Engineer: The target is a cupin from Halomonadaceae: MSMPQPERLHLDSDAATGYPNSPLPVLVYRQVLDISNAEERADAFESMFKRHGWPPAWRYHLYDFDHFHSTAHEALGIFRGQARARLGGPNGQELMLYPGDVLVLPAGVGHASLEADDDFCMVGAYPPDQKPEIERGDPAQLAAAKARVAAVALPEDSPAGGSLAELWREDS

The starting binder is a nanobody, numbered sequentially along its chain: EVQLVESGGGLVQAGESLRLSCAASGSPISKYSVGWYRQPPGKQREGVAAILDGGMTVYAESVKGRFAISKANAKNTVYLQMNSLRPEDTAVYYCKVVTSSRNYWGQGTQVTVSS

Here is the predicted structure of the unmutated complex.
């Protein structure tokens, strides 16, 4: 059984708001689990991410302020509730997130919750040795943030499976 | 099942400090993400600080540098140290524990900061 191909969302750097974003696309996998129970979905996401080399780090909601991580790629597995998110910083793109969805955010991509169920919750994971900090856009810091983004190592596999090198290749 | 009891609220003057406690029972909170939220008078509840189950801490910009969240696993308790309090910090403060099955909230503790 093959995993559905993810949607790819490209988010350009935003100099006005200081959000580096990434030349790599955000990957959006829809409904990757056939599991109705929220606790089982959470366990399944942690197992999936761990199996593909993205050790799970936490279970929490998406913050309601735009932020990014210039030092780590991020995997998010939505296991409970739904949310309307913004990717790419204050001028970014909106999308709905549902239980069973996986997001892969390249380092640098802004993200925020615009509206969410009170019980919205997701599993967060990062590649080994990649440690995120909570950063906000600052035009004066943009060049430094972009440099850190460019230095983040590319993992071999997507947290949802498959070659990340293939999925993130610009000419593919 | 997790039960949460907040304490440590009260009336203080601007510039003073308070430490809020969120004592949990029924499950070890060392395994869970815990957040502090507040509801100012006439406003929506907003996030203040969180300590995630992986150890990362997050703060609202308005409290960064003034508030500190910590866990005491031996006491199954999460603290919010609030320094340099301002009148705009006046609110009911709630703790929330996030588990795989559901979120648990405490009943809240009132913090009132007079000028």
């Amino acid at each position: 059984m093959s995993m559905p191909q993810p949607e790819r969302l490209h988010l350009d750097s935003d100099a006005a708001t200081g959000y580096p974003n990434s030349p790599l696309p955000v990957l959006v996998y829809r409904q990757v689990l056939d599991i109705s129970n929220a606790e089982e979905r959470a366990d399944a996401f942690e197992s999936m991410f761990k199996r593909h080399g993205w050790p799970p780090a936490w279970r929490y909601h998406l913050y309601d302020f735009d932020h990014f991580h210039s030092t780590a790629h991020e995997a998010l597995g939505i296991f409970r509730g739904q949310a309307r998110a913004r990717l790419g910083g204050p001028n970014g793109q909106e999308l709905m997130l549902y239980p069973g969805d996986v997001l892969v955010l390249p380092a640098g991509v802004g993200h925020a919750s615009l509206e969410a169920d009170d019980d919205f919750c997701m599993v967060g994971a990062y590649p080994p040795d990649q440690k995120p900090e909570i950063e906000r856009g600052d035009p004066a810091q943009l060049a430094a943030a972009k440099a850190r983004v460019a230095a983040v190592a590319l993992p071999e596999d997507s947290p949802a499976g498959g070659s990340l090198a293939e999925l993130w290749r610009e000419d593919s | 099942e997790v039960q949460l009891v907040e304490s440590g609220g009260g009336l203080v003057q601007a510039g003073e400090s308070l430490r809020l406690s969120c004592a949990a029972s029924g499950s070890p909170i060392s395994k869970y993400s815990v957040g502090w939220y507040r509801q100012p008078p006439g406003k929506q509840r907003e996030g203040v600080a969180a300590i995630l189950d992986g150890g990362m801490t997050v703060y609202a910009e308005s409290v960064k540098g003034r508030f500190a969240i910590s866990k005491a696993n031996a006491k199954n308790t999460v603290y919010l140290q609030m320094n340099s309090l301002r009148p705009e910090d006046t609110a009911v403060y709630y703790c929330k524990v996030v588990t795989s099955s559901r979120n648990y909230w405490g009943q809240g503790t009132q913090v009132t900061v007079s000028s």

Analyst: All structures and outcomes here are computed, not measured, with each change judged by how a model rates the predicted interface.

Engineer: What does N103S in the binder's CDR3 do?

Analyst: Asn103 hydrogen-bonds to target Arg80 and the backbone of target Asp118. With serine, predicted binding is weaker, so the starting design remains the template, the best so far on which each trial builds. The variant has no reliable pose; serine may be too short to bridge those partners.

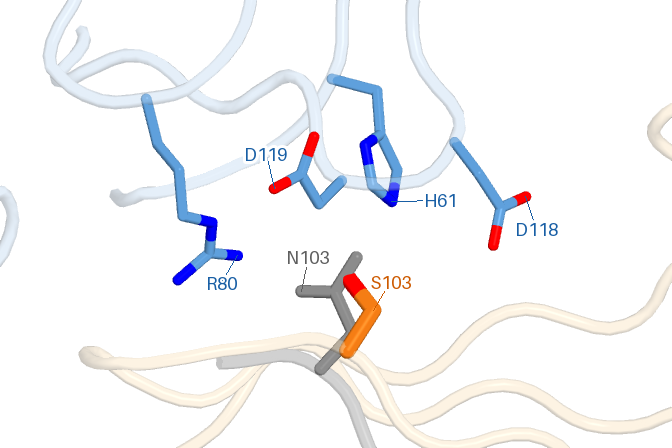
N103S beside target His61, Arg80 and Asp118, with the old side chain gray, the new one orange and target residues blue. In every panel, a dashed line is a polar contact in that particular model; some don't hold up in repeat predictions, and the text doesn't count them.

Engineer: And R102W, next door?

Analyst: Binder Arg102 only grazes target Arg80. The modelled interface deteriorates, and the binder's placement becomes uncertain. So faint a contact does not explain the loss.

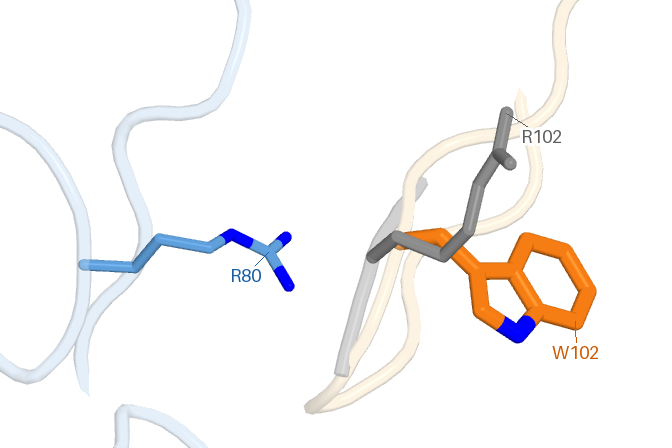
R102W beside target Arg80.

Engineer: What about M56E/R102G?

Analyst: Met56 in CDR2 lightly brushes target Trp58, Tyr126, Pro132 and Ile134, while binder Arg102 skims target Arg80. The pair is far inferior by the score, with no dependable pose. A charge may suit that largely nonpolar patch poorly, or glycine may loosen CDR3.

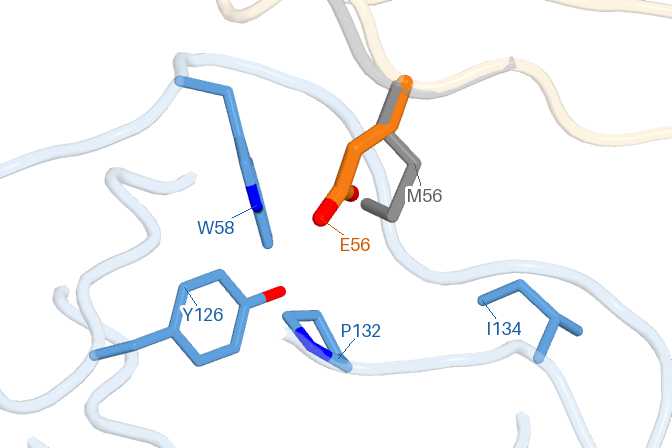
M56E among target Trp58, Tyr126, Pro132 and Ile134.

Engineer: How does D53I fare?

Analyst: Asp53 in CDR2 rests against target Trp58 and hydrogen-bonds to the backbone of target Arg59, both in a strand. Predicted binding is much weaker, and the docking is unresolved. Isoleucine's side chain cannot hydrogen-bond, which probably matters beside an exposed backbone.

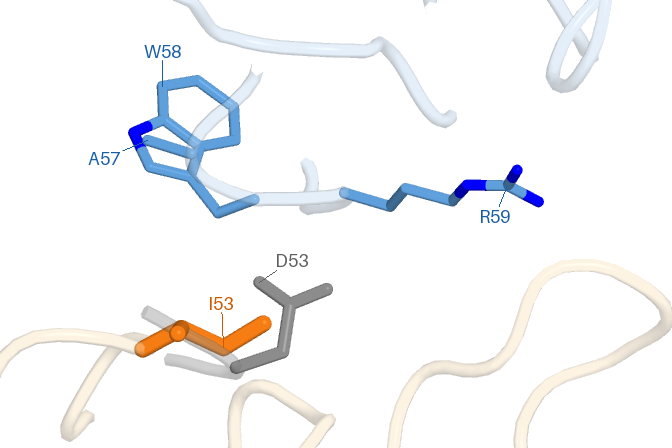
D53I beside target Ala57, Trp58 and Arg59.

Engineer: What happens with S33R/V98Y?

Analyst: Ser33 in CDR1 and Val98 in CDR3 both lie against target Tyr60, and the serine also bonds to target Arg59's backbone. The modelled interface deteriorates sharply, leaving no trustworthy pose. Both replacements are larger, so either could crowd that tyrosine.

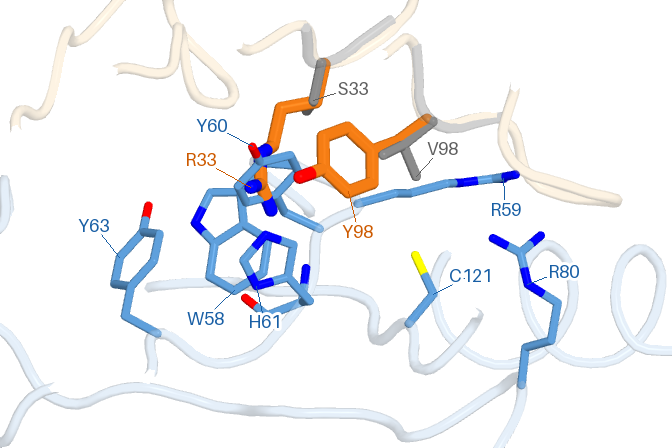
S33R/V98Y laid onto the earlier design's pose, near target Arg59, Tyr60, His61 and Arg80.

Engineer: And S100R?

Analyst: Ser100 in CDR3 contacts target Glu39, on a helix, and its backbone bonds to target Arg80. The variant is predicted to bind far more weakly and cannot be placed with confidence. Arginine could pair with the glutamate, but its bulk and the target's nearby arginines may outweigh that.

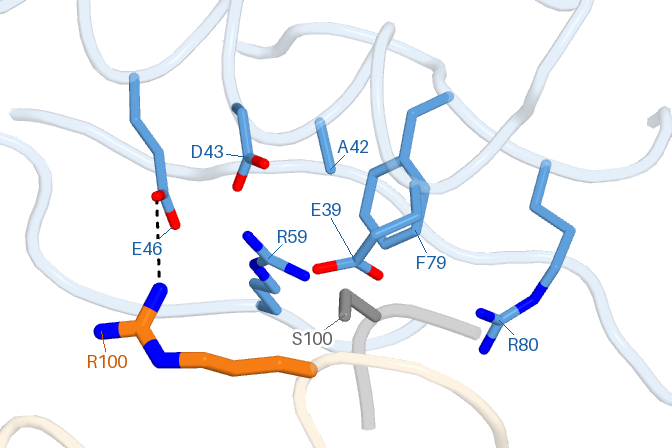
S100R near target Glu39, Arg59, Phe79 and Arg80.

Engineer: What does D53N give?

Analyst: Binder Asp53, again, meets target Trp58 and the backbone of target Arg59. The modelled interface improves greatly, and this becomes the template. Asn53 keeps the same contacts, so they do not explain the gain. Plausibly the amide suits the strand because it keeps aspartate's shape, sheds the charge, and can donate as well as accept hydrogen bonds.

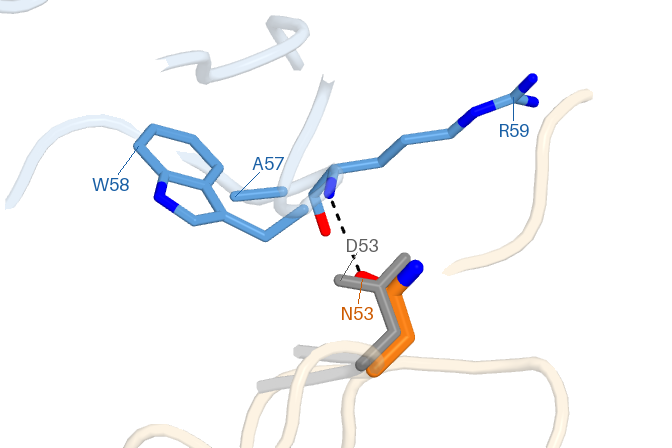
D53N beside target Ala57, Trp58 and Arg59.

Engineer: How about R102D on that template?

Analyst: Binder Arg102 has just marginal contact with target Arg80. The modelled interaction gets weaker. Asp102 is equally peripheral and forms no salt bridge despite its complementary charge, leaving the cause of the decline unclear.

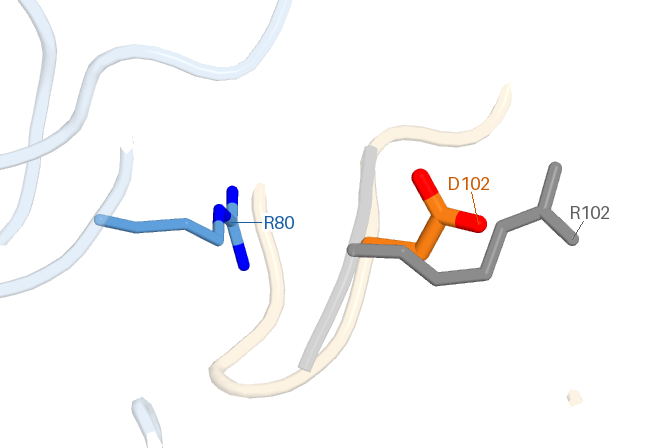
R102D beside target Arg80.

Engineer: And T99I/N103R?

Analyst: Thr99 in CDR3 bonds through its backbone to target Arg80, and binder Asn103 links that arginine with target Asp118. Predicted binding is far weaker, without a settled pose. The new arginine may repel the target's, or the loop may miss threonine's hydroxyl.

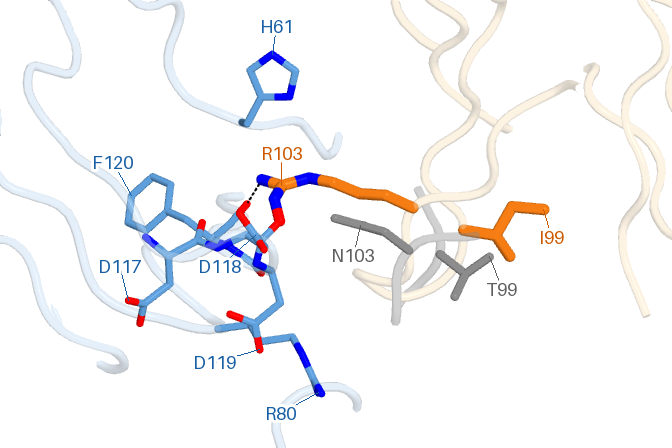
T99I/N103R near target His61, Arg80 and Asp118.

Engineer: What about N53L?

Analyst: Binder Asn53 leans on target Trp58 and bonds to target Arg59's backbone. Leucine is far inferior by the score, and its contacts cannot be read reliably. It is close to asparagine in size, which suggests that the polar group is what counts.

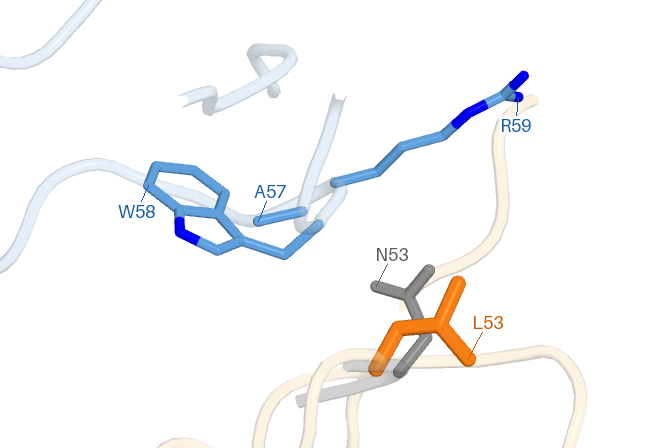
N53L beside target Ala57, Trp58 and Arg59.

Engineer: How does N53S/T99V do?

Analyst: Binder Asn53 engages target Trp58 and Arg59, and binder Thr99 holds target Arg80 by a backbone bond. The modelled interface deteriorates greatly. Ser53 still touches the tryptophan but bonds to target Ala57's backbone instead, and Val99 has no lasting contact. Some packing appears elsewhere, yet binder Tyr37 loses its hydrogen bonds to target Tyr60 and His61, and binder Ser100 loses one to target Arg59. Either change might have shifted the binder.

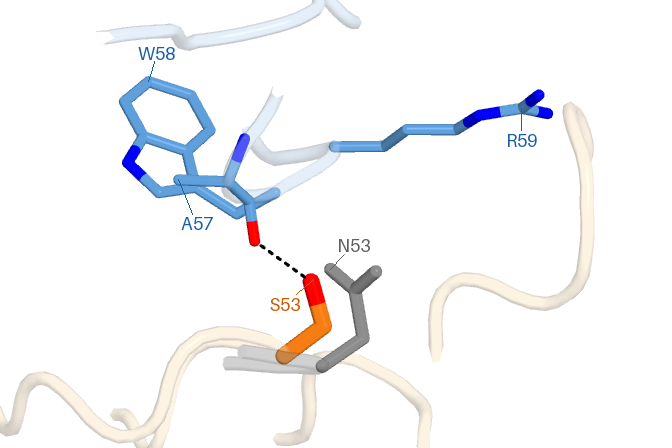
N53S beside target Ala57, Trp58 and Arg59.

Engineer: And N53K/V58Y?

Analyst: Binder Asn53 bonds to the target strand, while Val58 in CDR2 nestles against target Tyr63 and Ile134. The pair is predicted to bind much more weakly, with no clear docking. Lysine may overshoot the backbone partner, or tyrosine may overfill valine's space.

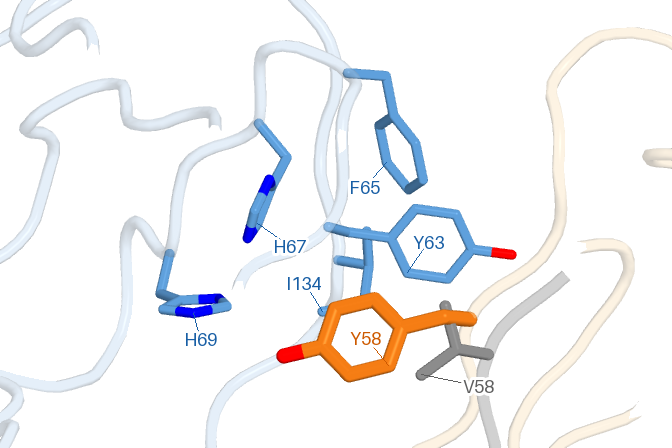
V58Y near target Tyr63, Phe65 and Ile134.

Engineer: What comes of I29V/L52P?

Analyst: Ile29 in CDR1 has no consistent target contact, whereas Leu52 in CDR2 sits against target Trp58 and Tyr60. The modelled interaction gets far weaker and the pose is uncertain. Proline is the likelier culprit, since it could lose that packing and distort the backbone, but the trial does not separate the two.

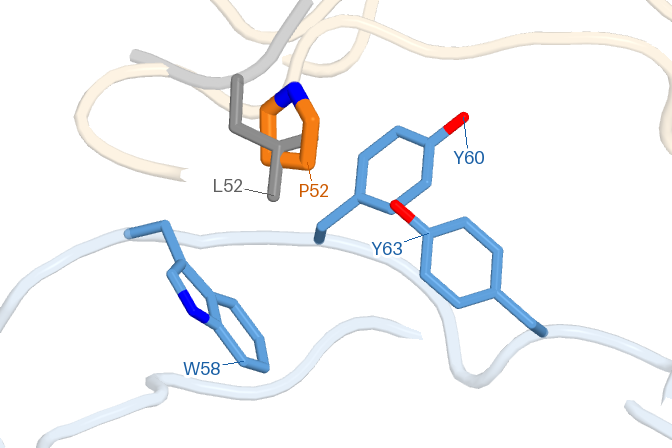
L52P near target Trp58, Tyr60 and Tyr63.

Engineer: What about V58S/V98A?

Analyst: Binder Val58 contacts target Tyr63 and Ile134, and binder Val98 contacts target Tyr60. Predicted binding is much weaker, with no reliable placement. Both changes remove nonpolar surface that probably helps cover those rings.

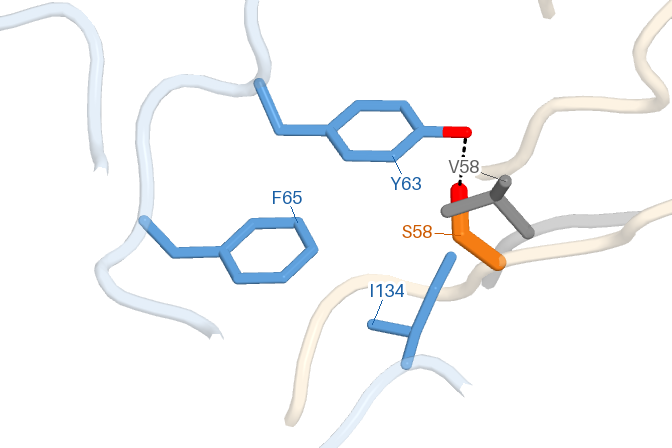
V58S near target Tyr63, Phe65 and Ile134.

Engineer: And G35P/N53T?

Analyst: Gly35 in CDR1 just brushes target Tyr60, and binder Asn53 meets target Trp58 and Arg59. This is far inferior by the score and yields no convincing pose. Proline may strain the binder's fold, or threonine may lack the amide's reach.

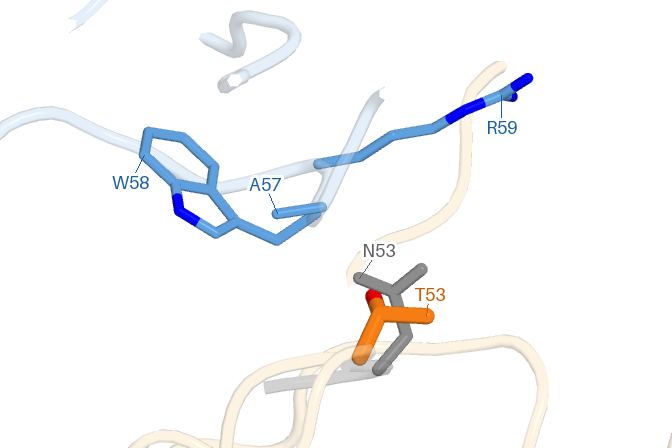
N53T beside target Ala57, Trp58 and Arg59.

Engineer: What does K96R do?

Analyst: Lys96, at the base of CDR3, scarcely reaches target His61. The modelled interface deteriorates, so the template still carries only D53N. Arg96 gains hydrogen bonds to that histidine and target Asp118's backbone, so the contacts do not account for the result.

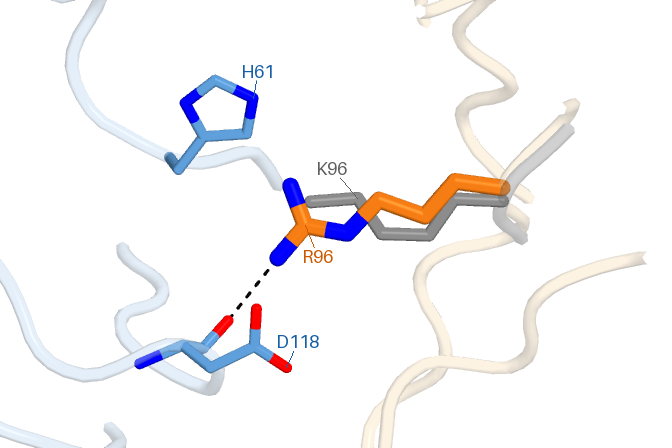
K96R beside target His61 and Asp118.

Engineer: How about G54N/N103S?

Analyst: In the template, Gly54 in CDR2 grazes target Ala57, and binder Asn103 bonds to target Arg80 and Asp118. The pair is predicted to bind more tightly and becomes the template. Asn54 packs against target Ala57 and Trp58, while Ser103 only skims target His61 and Arg80. Binder Val58 gains packing with target Phe65, binder Glu61 with target Arg136, and binder Lys96 replaces Tyr37 in bonding to target His61. Because N103S alone was unfavorable, G54N plausibly drives the gain, although that earlier trial used a different template.

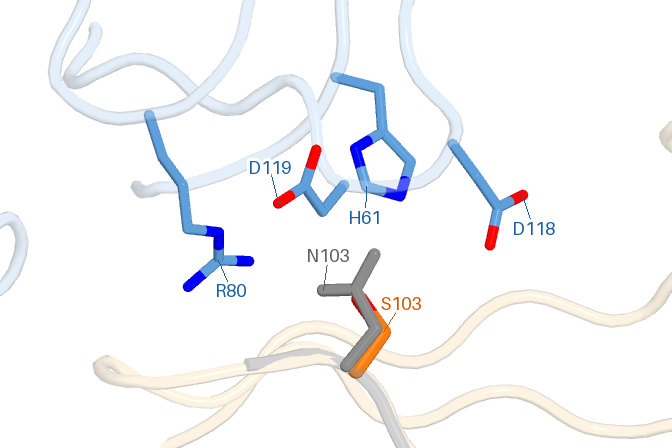
N103S near target His61, Arg80 and Asp118.

Engineer: And K96R/S100N?

Analyst: Binder Lys96 now bonds to target His61 and Asp118, while binder Ser100 touches target Glu39 and bonds to target Arg59 and Arg80. Predicted binding is far weaker. Both new residues keep those contacts, and binder Tyr37 regains its bond to the histidine. However, binder Glu61 and Val98 lose packing with target Arg136 and His61 respectively. The larger side chains may nudge the binder out of position, though the contacts hardly explain so large a drop.

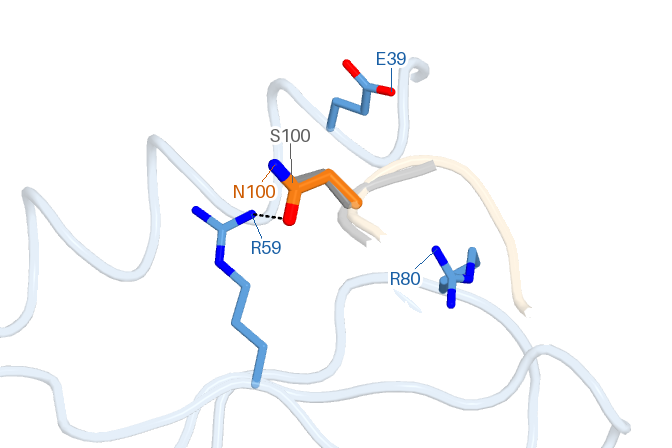
S100N near target Glu39, Arg59 and Arg80.

Engineer: Which design is best overall?

Analyst: D53N/G54N/N103S, which is far superior to the start by the score and has a confidently predicted interface: EVQLVESGGGLVQAGESLRLSCAASGSPISKYSVGWYRQPPGKQREGVAAILNNGMTVYAESVKGRFAISKANAKNTVYLQMNSLRPEDTAVYYCKVVTSSRSYWGQGTQVTVSS

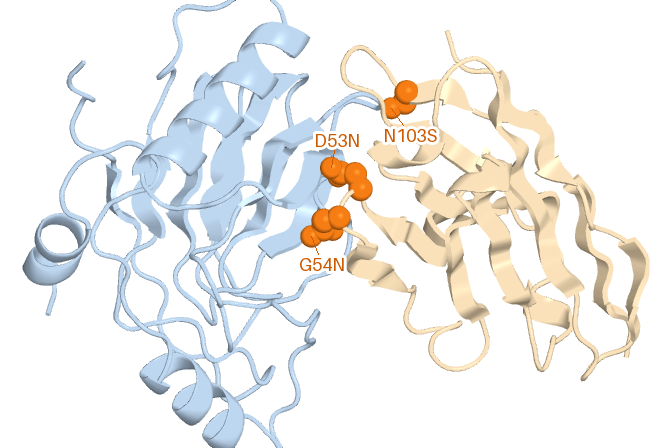
The whole final complex, with the target pale blue, the binder pale orange and side chains that differ from the start as orange spheres.

Engineer: What does this target want from a binder?

Analyst: The predictions favor hydrogen bonds to the target strand from Ala57 to Tyr60, with close packing around its aromatic rings. The clearest preference is asparagine at binder position 53, where aspartate, isoleucine and leucine are all far inferior by the score. Asparagine at 54 appears to extend that contact.

On the binder, small Ser33 and Ala50 and aliphatic Leu52 and Val98 surround target Tyr60, to which framework Tyr37 hydrogen-bonds. Binder Val58 covers target Tyr63 and Phe65, and framework Glu61 forms a salt bridge with target Arg136. In CDR3, the backbone of residues 99 to 101 holds target Arg80, and the predictions favor keeping a small serine at 100, lysine at 96 and arginine at 102.

They disfavor nonpolar residues at binder position 53 and arginine at 96 or 100. From paired changes only, they also argue against prolines at 35 or 52, extra bulk at 33, nonpolar replacements for Thr99, and enlarging or shrinking the valines at 58 and 98.